# Mutating a minibinder against an EfeO-type cupredoxin-like protein

The target is an EfeO-type cupredoxin-like domain-containing protein from Rheinheimera.

Target sequence: MSLALPVLAEPALFELQIKDHLFHPSVLYVPAGEKIKLQVLNQDPSPEEFESFSLNREKVILGNGKATLFIGPLQPGRYHFFGEYNPDSAQGVLIALPEAQWQQRRADNAN

Starting binder sequence: QPPPSPEELRRAFFVFLLVQTIFGEGGASESALRQLRALVRRLSPEERRLLVEMLRNPELYYEYRRERAEEQQQ

This is the structural model for those sequences.
Amino acid sequence: MSLALPVLAEPALFELQIKDHLFHPSVLYVPAGEKIKLQVLNQDPSPEEFESFSLNREKVILGNGKATLFIGPLQPGRYHFFGEYNPDSAQGVLIALPEAQWQQRRADNAN
Amino acid sequence: QPPPSPEELRRAFFVFLLVQTIFGEGGASESALRQLRALVRRLSPEERRLLVEMLRNPELYYEYRRERAEEQQQ
């Protein structure tokens, strides 16, 4: 009997904050090809939304609340997101990097 | 009467989604209700009308979402 260890895909965790009607960071780098977990923390007292047509995601985050999204696996590329309540200010982009570029970015940031 | 602006539609649809979120989670907290009331108070009459229409017919929200998504594909 052959036992294959299951690949337990614990998604890498990424955080966004909403403050003063802005996403922080406004550019978020993630690995392509694997599922990720995105936690959105709303530091404003008013509700907001993480919305992205390219990611096919929408999620309301109450004021002073948080929400969790699971995204991907993504092909490499740029995925715009915005806040529906304050769309002129709450803008951002999620950049899914190919594996080699992701590893290079992690090596650079570790310094 | 001119049609609703994109901003009026966005604001009304956001408040609709907020209502669905608050009441779809099995009960509204006092904080969530205060936040909802604050947003509703700021809606224009046209935005309120749109909200009421969506509450009566939620398919309008999903049609809007689909149309917005198709526009992003162009």

All structures and binding outcomes described here are computed predictions, not measurements.

## T21L, Y61R and A69V

Together, T21L, Y61R and A69V are predicted to weaken binding greatly. In the starting binder, T21 rests on target V60, Y61 hydrogen-bonds to target E58, and A69 lies against target F53. The mutant cannot be placed reliably on the target, so its contacts offer no explanation. The starting design remains the running best.

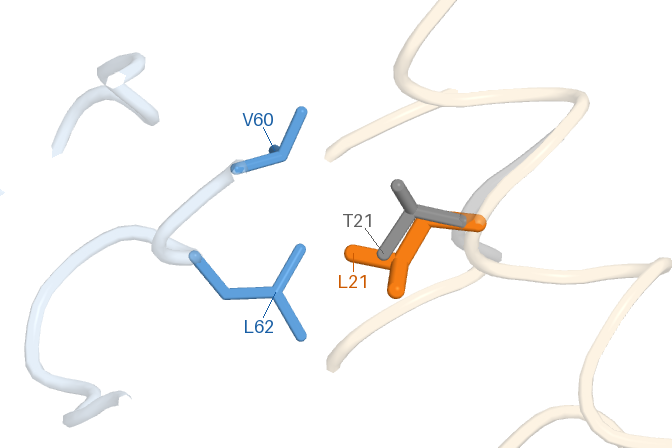
T21L near target V60 and L62, with the old side chain in gray, the new one in orange and target residues in blue. Each close-up shows one of several predicted models, with close polar atoms joined by dashes; the text follows the consensus of the predictions, so the two can differ.

## L17R, A69K and Q72A

The mutant carrying L17R, A69K and Q72A is a far better predicted binder and becomes the running best. In helix 1, L17 lay against target E49, E58 and V60, placing hydrocarbon beside carboxylates. R17 still touches the valine and forms a salt bridge with target E49. In helix 4, K69 and A72 contact target F53, as their predecessors did. Better charge matching plausibly outweighs the loss of binder Y61's hydrogen bond, although this mutant alone cannot apportion the credit.

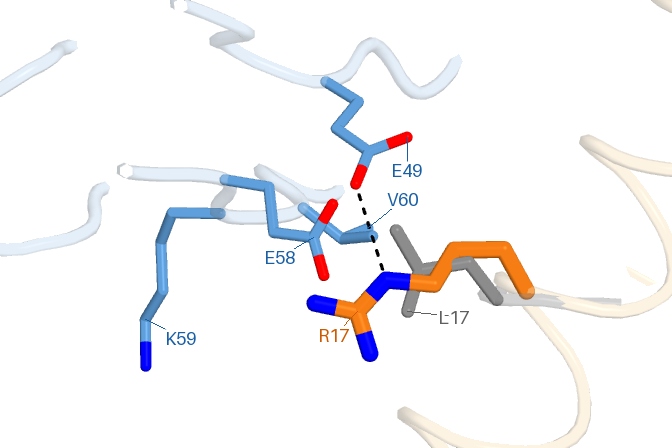
L17R beside target E49, E58, K59 and V60.

## R10M, R17N and A72F

Combining R10M, R17N and A72F is predicted to be strongly deleterious. R10 rested on target P87, whereas M10 only grazes target E84. N17 trades the salt bridge with target E49 for a hydrogen bond, and F72 stays against target F53. Removing positive charge opposite an acidic surface may contribute, but the individual effects cannot be separated.

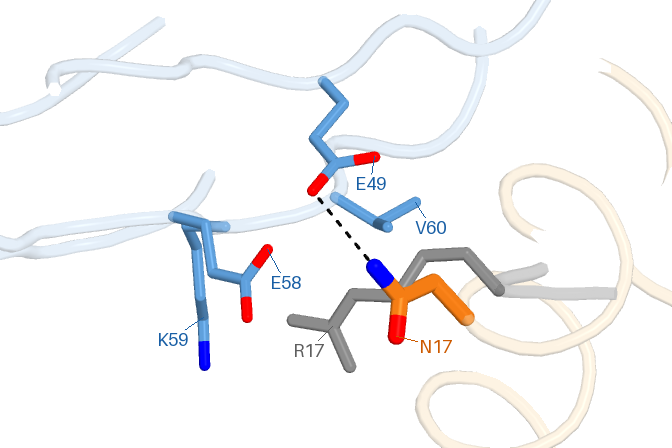
R17N with target E49, E58, K59 and V60.

## L18W, T21V and R65K

L18W, T21V and R65K yield a much poorer predicted binder. L18 touched target P47, and the larger W18 also reaches target V60 and L62. V21 keeps the threonine's contact with target V60, K65 preserves the salt bridges to target E51 and E58, and binder K69 gains a hydrogen bond to target N56. With the interactions retained or extended, the contacts do not account for the decline.

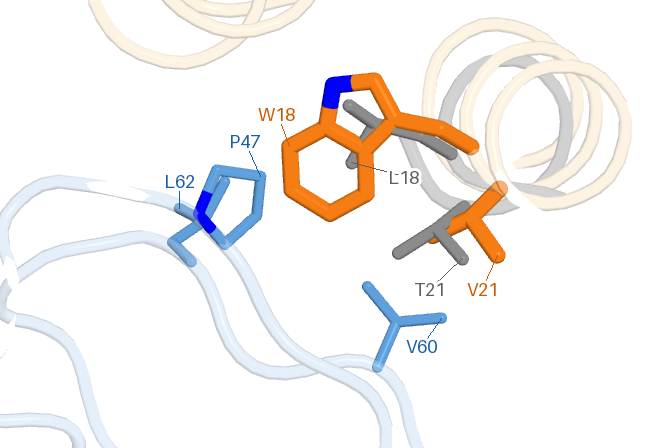
L18W and T21V near target P47, V60 and L62.

## R68M

On its own, R68M is predicted to weaken binding sharply. R68, in helix 4, lies against target F53 and forms a salt bridge with target E84. Methionine is also long and flexible, but it is uncharged and makes no lasting contact. Elsewhere, binder R17 shifts from target V60 to E58, and binder I22 meets target L62. The likely lesson is that position 68 needs both the reach and the charge of arginine.

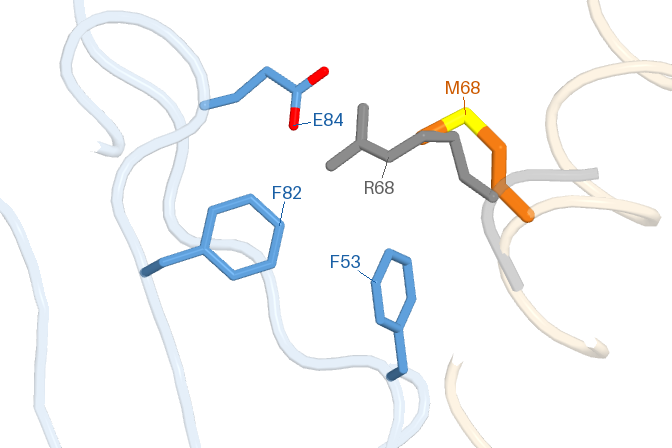
R68M beside target F53, F82 and E84.

## F14R, T21W and K69L

With F14R, T21W and K69L, the design is a far poorer predicted binder. The F14 ring, in helix 1, nestles among target P47, E48, E49, E84 and Y85. R14 engages only target Y85, through packing and a backbone hydrogen bond. W21 extends from target V60 to L62, and L69 stays on target F53. Binder E25 gains a salt bridge with target K59, but binder R65 loses its own with target E51. Acidic neighbors apparently do not guarantee that an arginine finds a partner, though any of these mutations could cause the decline.

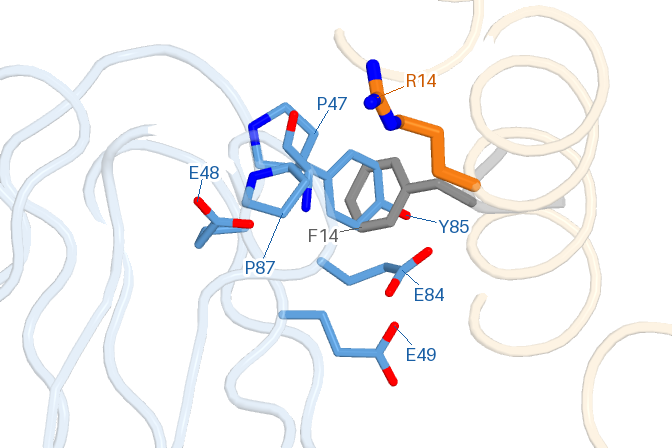
F14R among target P47, E48, E49, E84, Y85 and P87.

## A32T

A32T is predicted to be highly deleterious. In helix 2, both alanine and threonine touch target L62, so the contacts leave the result unexplained. One possibility is that the β-branched threonine, which favors helices less than alanine does, fits this position poorly.

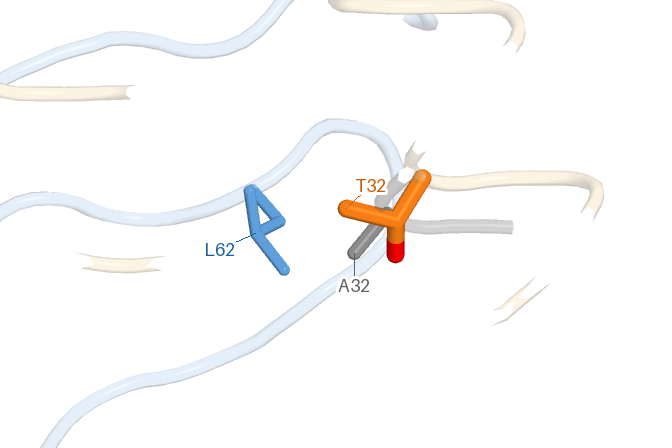
A32T next to target L62.

## R17P, R65K and R68K

The combination of R17P, R65K and R68K is predicted to weaken binding substantially. P17 loses the salt bridge with target E49 and only brushes the surface. K68 gives up target E84 and scarcely reaches target F53, although K65 now pairs with target E84 as well as E51 and E58. Binder F14 also leaves target P47, E48 and E49. Proline lacks the amide hydrogen that a helix uses for bonding, so distortion of helix 1 may add to the losses at position 68.

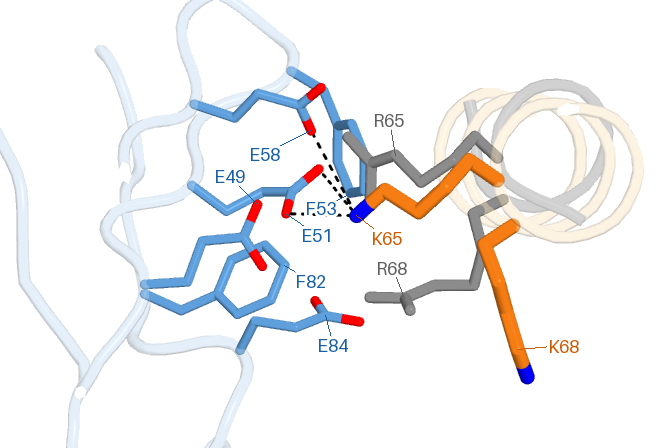
R65K and R68K with target E49, E51, F53, E58, F82 and E84.

## L39V

L39V gives a better predicted binder and is carried forward. This helix 2 position contacts target P47 and Y85 with either side chain. The differences appear nearby, where binder I22 takes over from binder A32 against target L62. The shorter valine may let the helices settle more favorably while preserving the nonpolar contact.

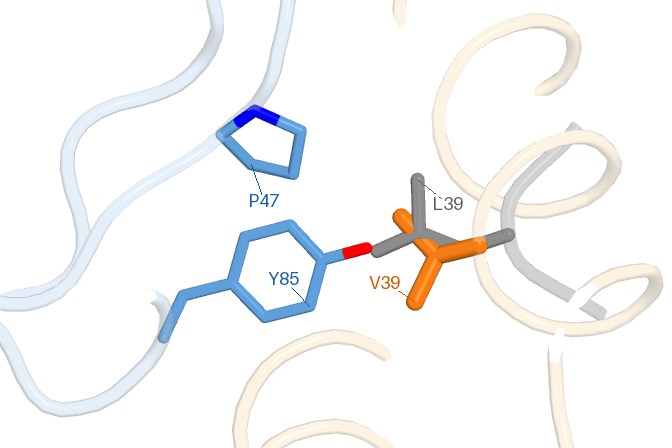
L39V against target P47 and Y85.

## I22M, Q35A and R65L

Introducing I22M, Q35A and R65L is predicted to be severely deleterious. In the running best, I22 touches target L62, Q35 hydrogen-bonds to the backbone of target G63, and R65 forms salt bridges with target E51 and E58. The modelled placement of the mutant is too uncertain to describe new contacts. Alanine and leucine side chains cannot supply those polar interactions, which is a plausible cause.

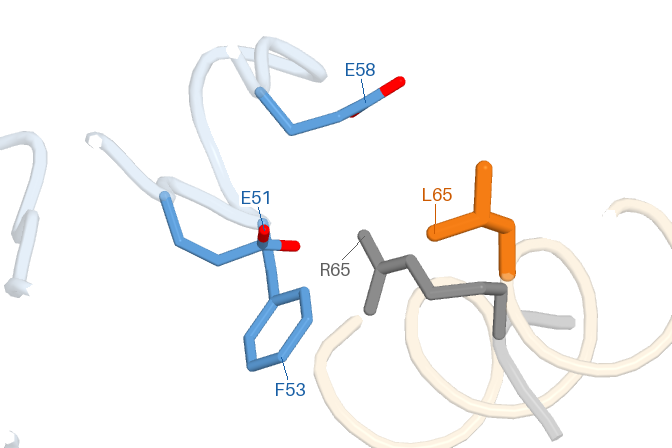
R65L near target E51, F53 and E58.

## Q35H

The Q35H mutant is a much poorer predicted binder. Histidine keeps the glutamine's hydrogen bond to the backbone of target G63, adds another to that of target P45, and touches target P47. Meanwhile, binder I22 loses target L62. The rigid ring may obtain its local contacts at the expense of the neighboring fit.

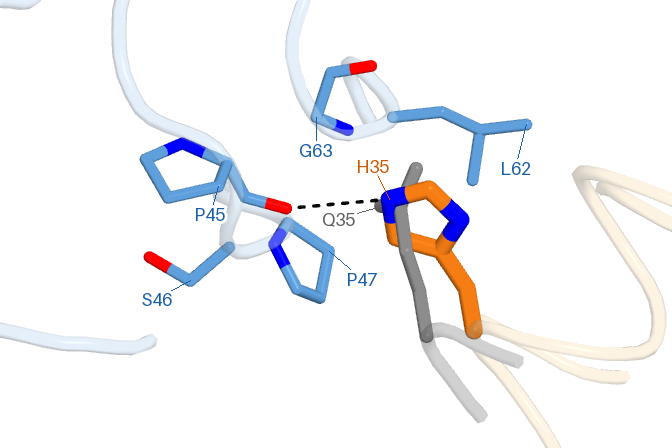
Q35H with target P45, S46, P47, L62 and G63.

## V52A

V52A is predicted to be neutral and is not retained. Neither valine nor alanine at this helix 3 position makes a persistent contact with the target, which is consistent with the lack of effect.

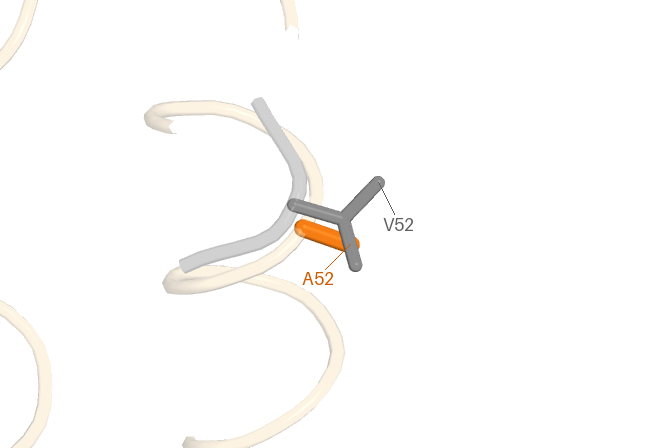
V52A, with no target residue close enough to show.

## F14M, R17V and R42L

F14M, R17V and R42L together leave predicted binding about the same, and the running best stands. M14 keeps only target E84 and Y85 from the phenylalanine's contacts. V17 touches target E49 and V60 without a salt bridge, and L42 loses a glancing contact with target Y85. In return, binder R10 pairs with target E84, and binder Q35 reaches target L62. These gains may offset the losses; in this combination, at least, binder F14 and R17 are replaceable.

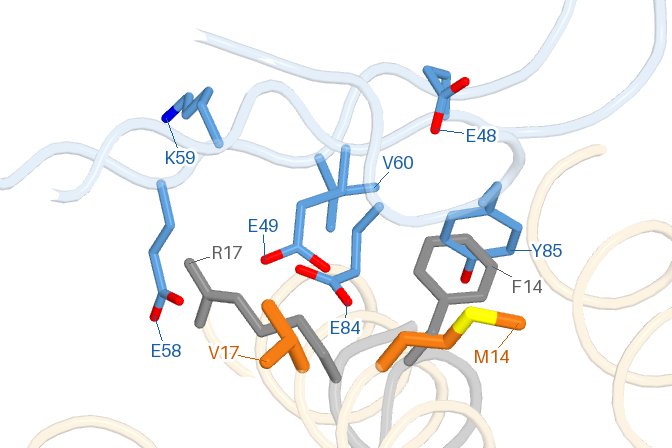
F14M and R17V facing target E48, E49, E58, V60, E84 and Y85.

## R34A, Y62D and R66A

R34A, Y62D and R66A are jointly predicted to strengthen binding, and all enter the running best. None of these positions holds a stable contact with the target before or after mutation. Binder R65 gains a hydrogen bond to target N56, while binder R17 leaves target V60. The benefit is presumably indirect, perhaps through the positioning of helix 4, but the contacts do not identify the responsible mutation.

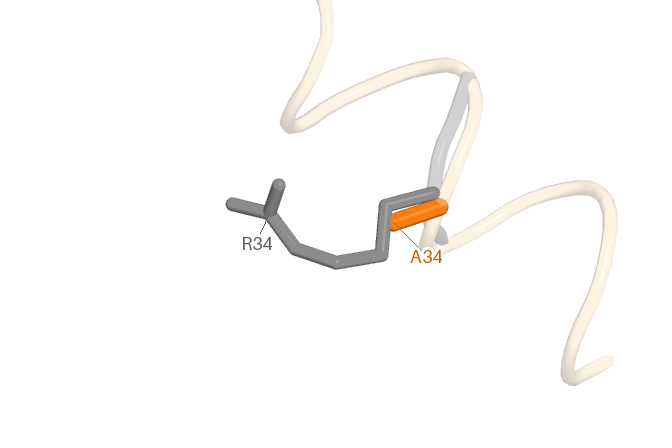
R34A, with no target residue near enough to be drawn.

## V19T, G27Q and R68M

The mutant with V19T, G27Q and R68M is a poorer predicted binder. Position 19 remains out of contact, and Q27, in a loop, newly reaches target L62. M68 again lets go of target F53 and E84, while binder Y61 loses target E58 and binder R65 loses target N56. New salt bridges link binder R10, R17 and E25 to target E84, E51 and K59, respectively, but seem not to make up for the losses along helix 4.

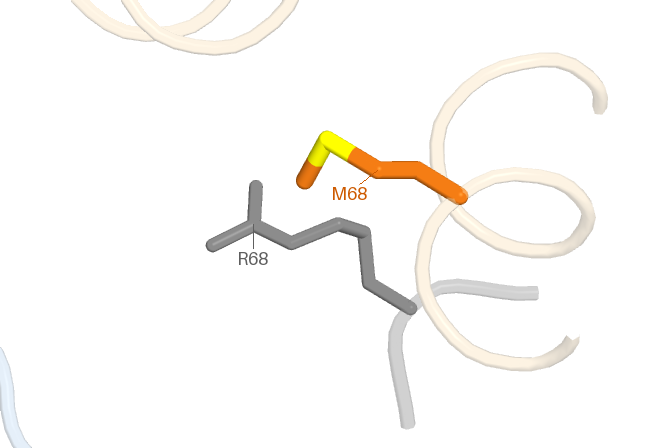
R68M with the old binder superposed on the new pose and no target residue close enough to show.

## F14L, Y61T and A72L

As a set, F14L, Y61T and A72L are predicted to be deleterious. L14 retains target E49, E84 and Y85 but not P47 or E48. The short T61 no longer engages target E58, which the tyrosine both touched and hydrogen-bonded. L72 extends from target F53 to F82, yet binder R10 loses its packing and binder R65 its salt bridge with target E51. Shrinking the aromatic side chains may cost more than the added contact returns.

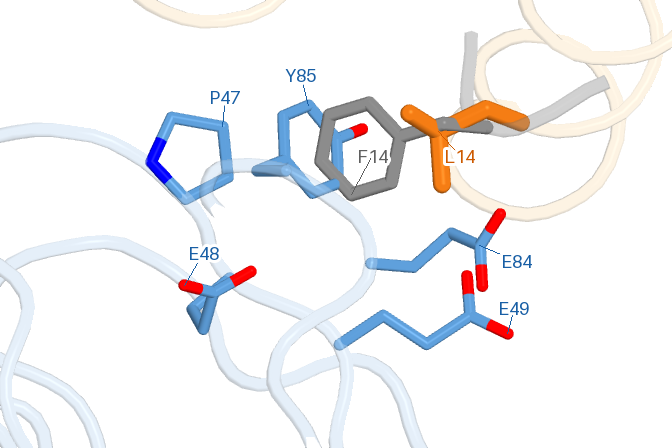
F14L among target P47, E48, E49, E84 and Y85.

## R17L

The reversion R17L is predicted to weaken binding. In the running best, R17 now forms salt bridges with target E49 and E58, whereas leucine simply rests on target E49 and V60. This mutant isolates position 17 and supports a benefit from charge pairing. The earlier neutral mutant containing V17 carried other mutations that may have compensated.

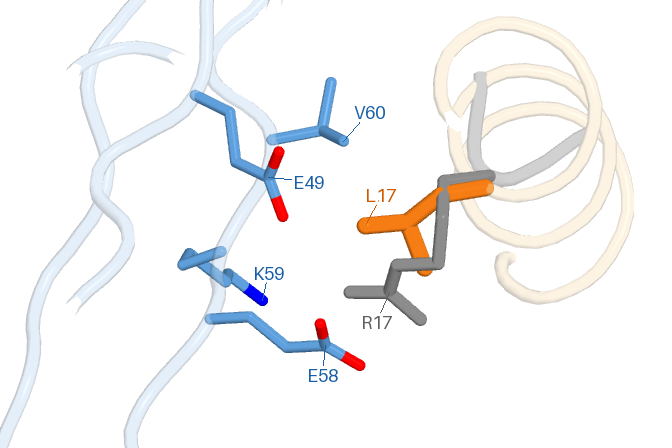
R17L beside target E49, E58, K59 and V60.

## L18F, R65E and R68L

L18F, R65E and R68L make the design a poorer predicted binder. F18 spreads from target P47 onto V60 and L62, as tryptophan did. R65 paired with target E51 and E58 and hydrogen-bonded to target N56; E65 instead puts a negative charge near target E58. L68 keeps none of the arginine's contacts. Repulsion and lost salt bridges are likely contributors, although the mutations are not tested separately.

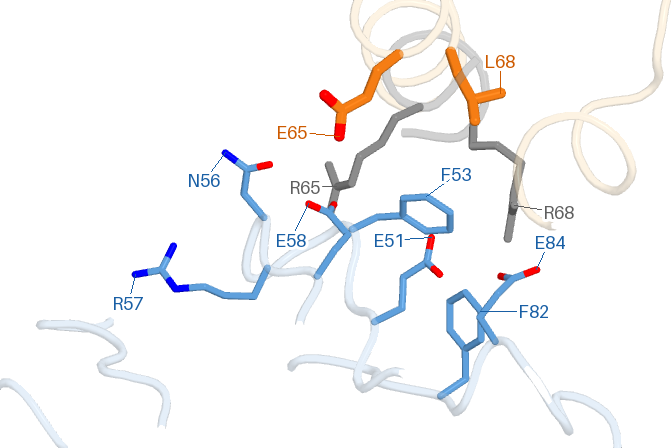
R65E and R68L opposite target E51, F53, N56, E58 and E84.

## R68M in the current background

Applied alone to the current running best, R68M is again predicted to be deleterious, though less severely than in its earlier solo test. The contacts with target F53 and E84 disappear, and binder R10 loses its hydrogen bond to the backbone of target E84. Binder R17 gains target E51 and binder R42 gains target Y85, which may cushion the loss. The preference for arginine thus holds in both backgrounds.

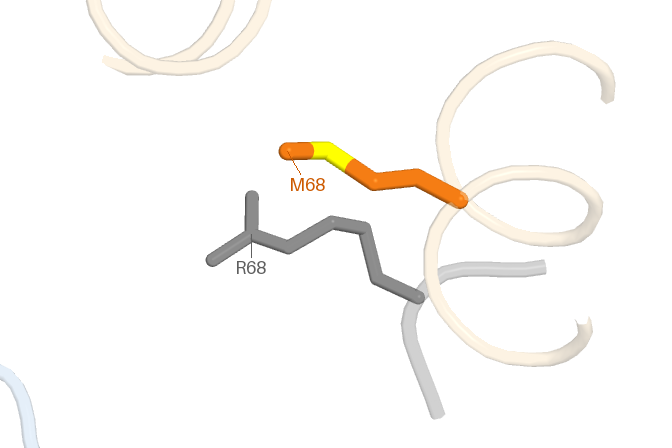
R68M, shown with the old binder laid over the new pose and no target residue within drawing range.

## What the target wants from a binder

The best design overall carries L17R, R34A, L39V, Y62D, R66A, A69K and Q72A. It is a far better predicted binder than the starting design, and its interface is modelled with confidence.

Final binder sequence: QPPPSPEELRRAFFVFRLVQTIFGEGGASESALAQLRAVVRRLSPEERRLLVEMLRNPELYDEYRAERKEEAQQ

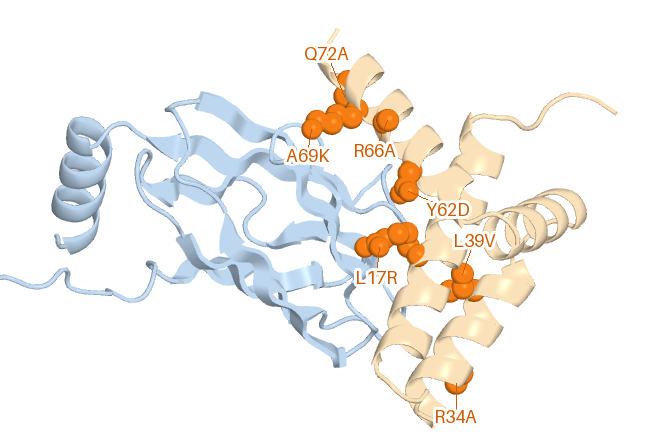
The final complex, with the target in pale blue, the binder in pale orange and side chains that differ from the start as orange spheres.

The predictions favor arginines that reach the target's glutamates: binder R17 for target E49 and E58, binder R65 for target E51 and E58, and binder R68 for target E84. Single mutations support positions 17 and 68, whereas the evidence for 65 comes from combinations. Placement seems to matter more than net charge, since a mutant that removes noncontacting arginines and adds an aspartate is predicted to be beneficial.

Around these charges, the favored design offers nonpolar side chains. Binder F14 sits among target P47, Y85 and the neighboring glutamates, binder L18 and V39 cover target P47, and binder T21 and I22 meet target V60 and L62, respectively. Binder K69 and A72 lie against target F53. Hydrogen bonds join binder Q35 to the backbone of target G63, binder Y61 to target E58, and binder R65 and K69 to target N56.

The predictions disfavor leucine at binder position 17, threonine at 32, histidine at 35 and methionine at 68, and they prefer valine to leucine at 39. Less certainly, combined mutations argue against proline at 17, bulkier residues at 18 and 21, replacement of the tyrosine at 61, and neutral or acidic residues at 65. Extra contacts alone are a poor guide, because several mutants gain them and are still poorer predicted binders.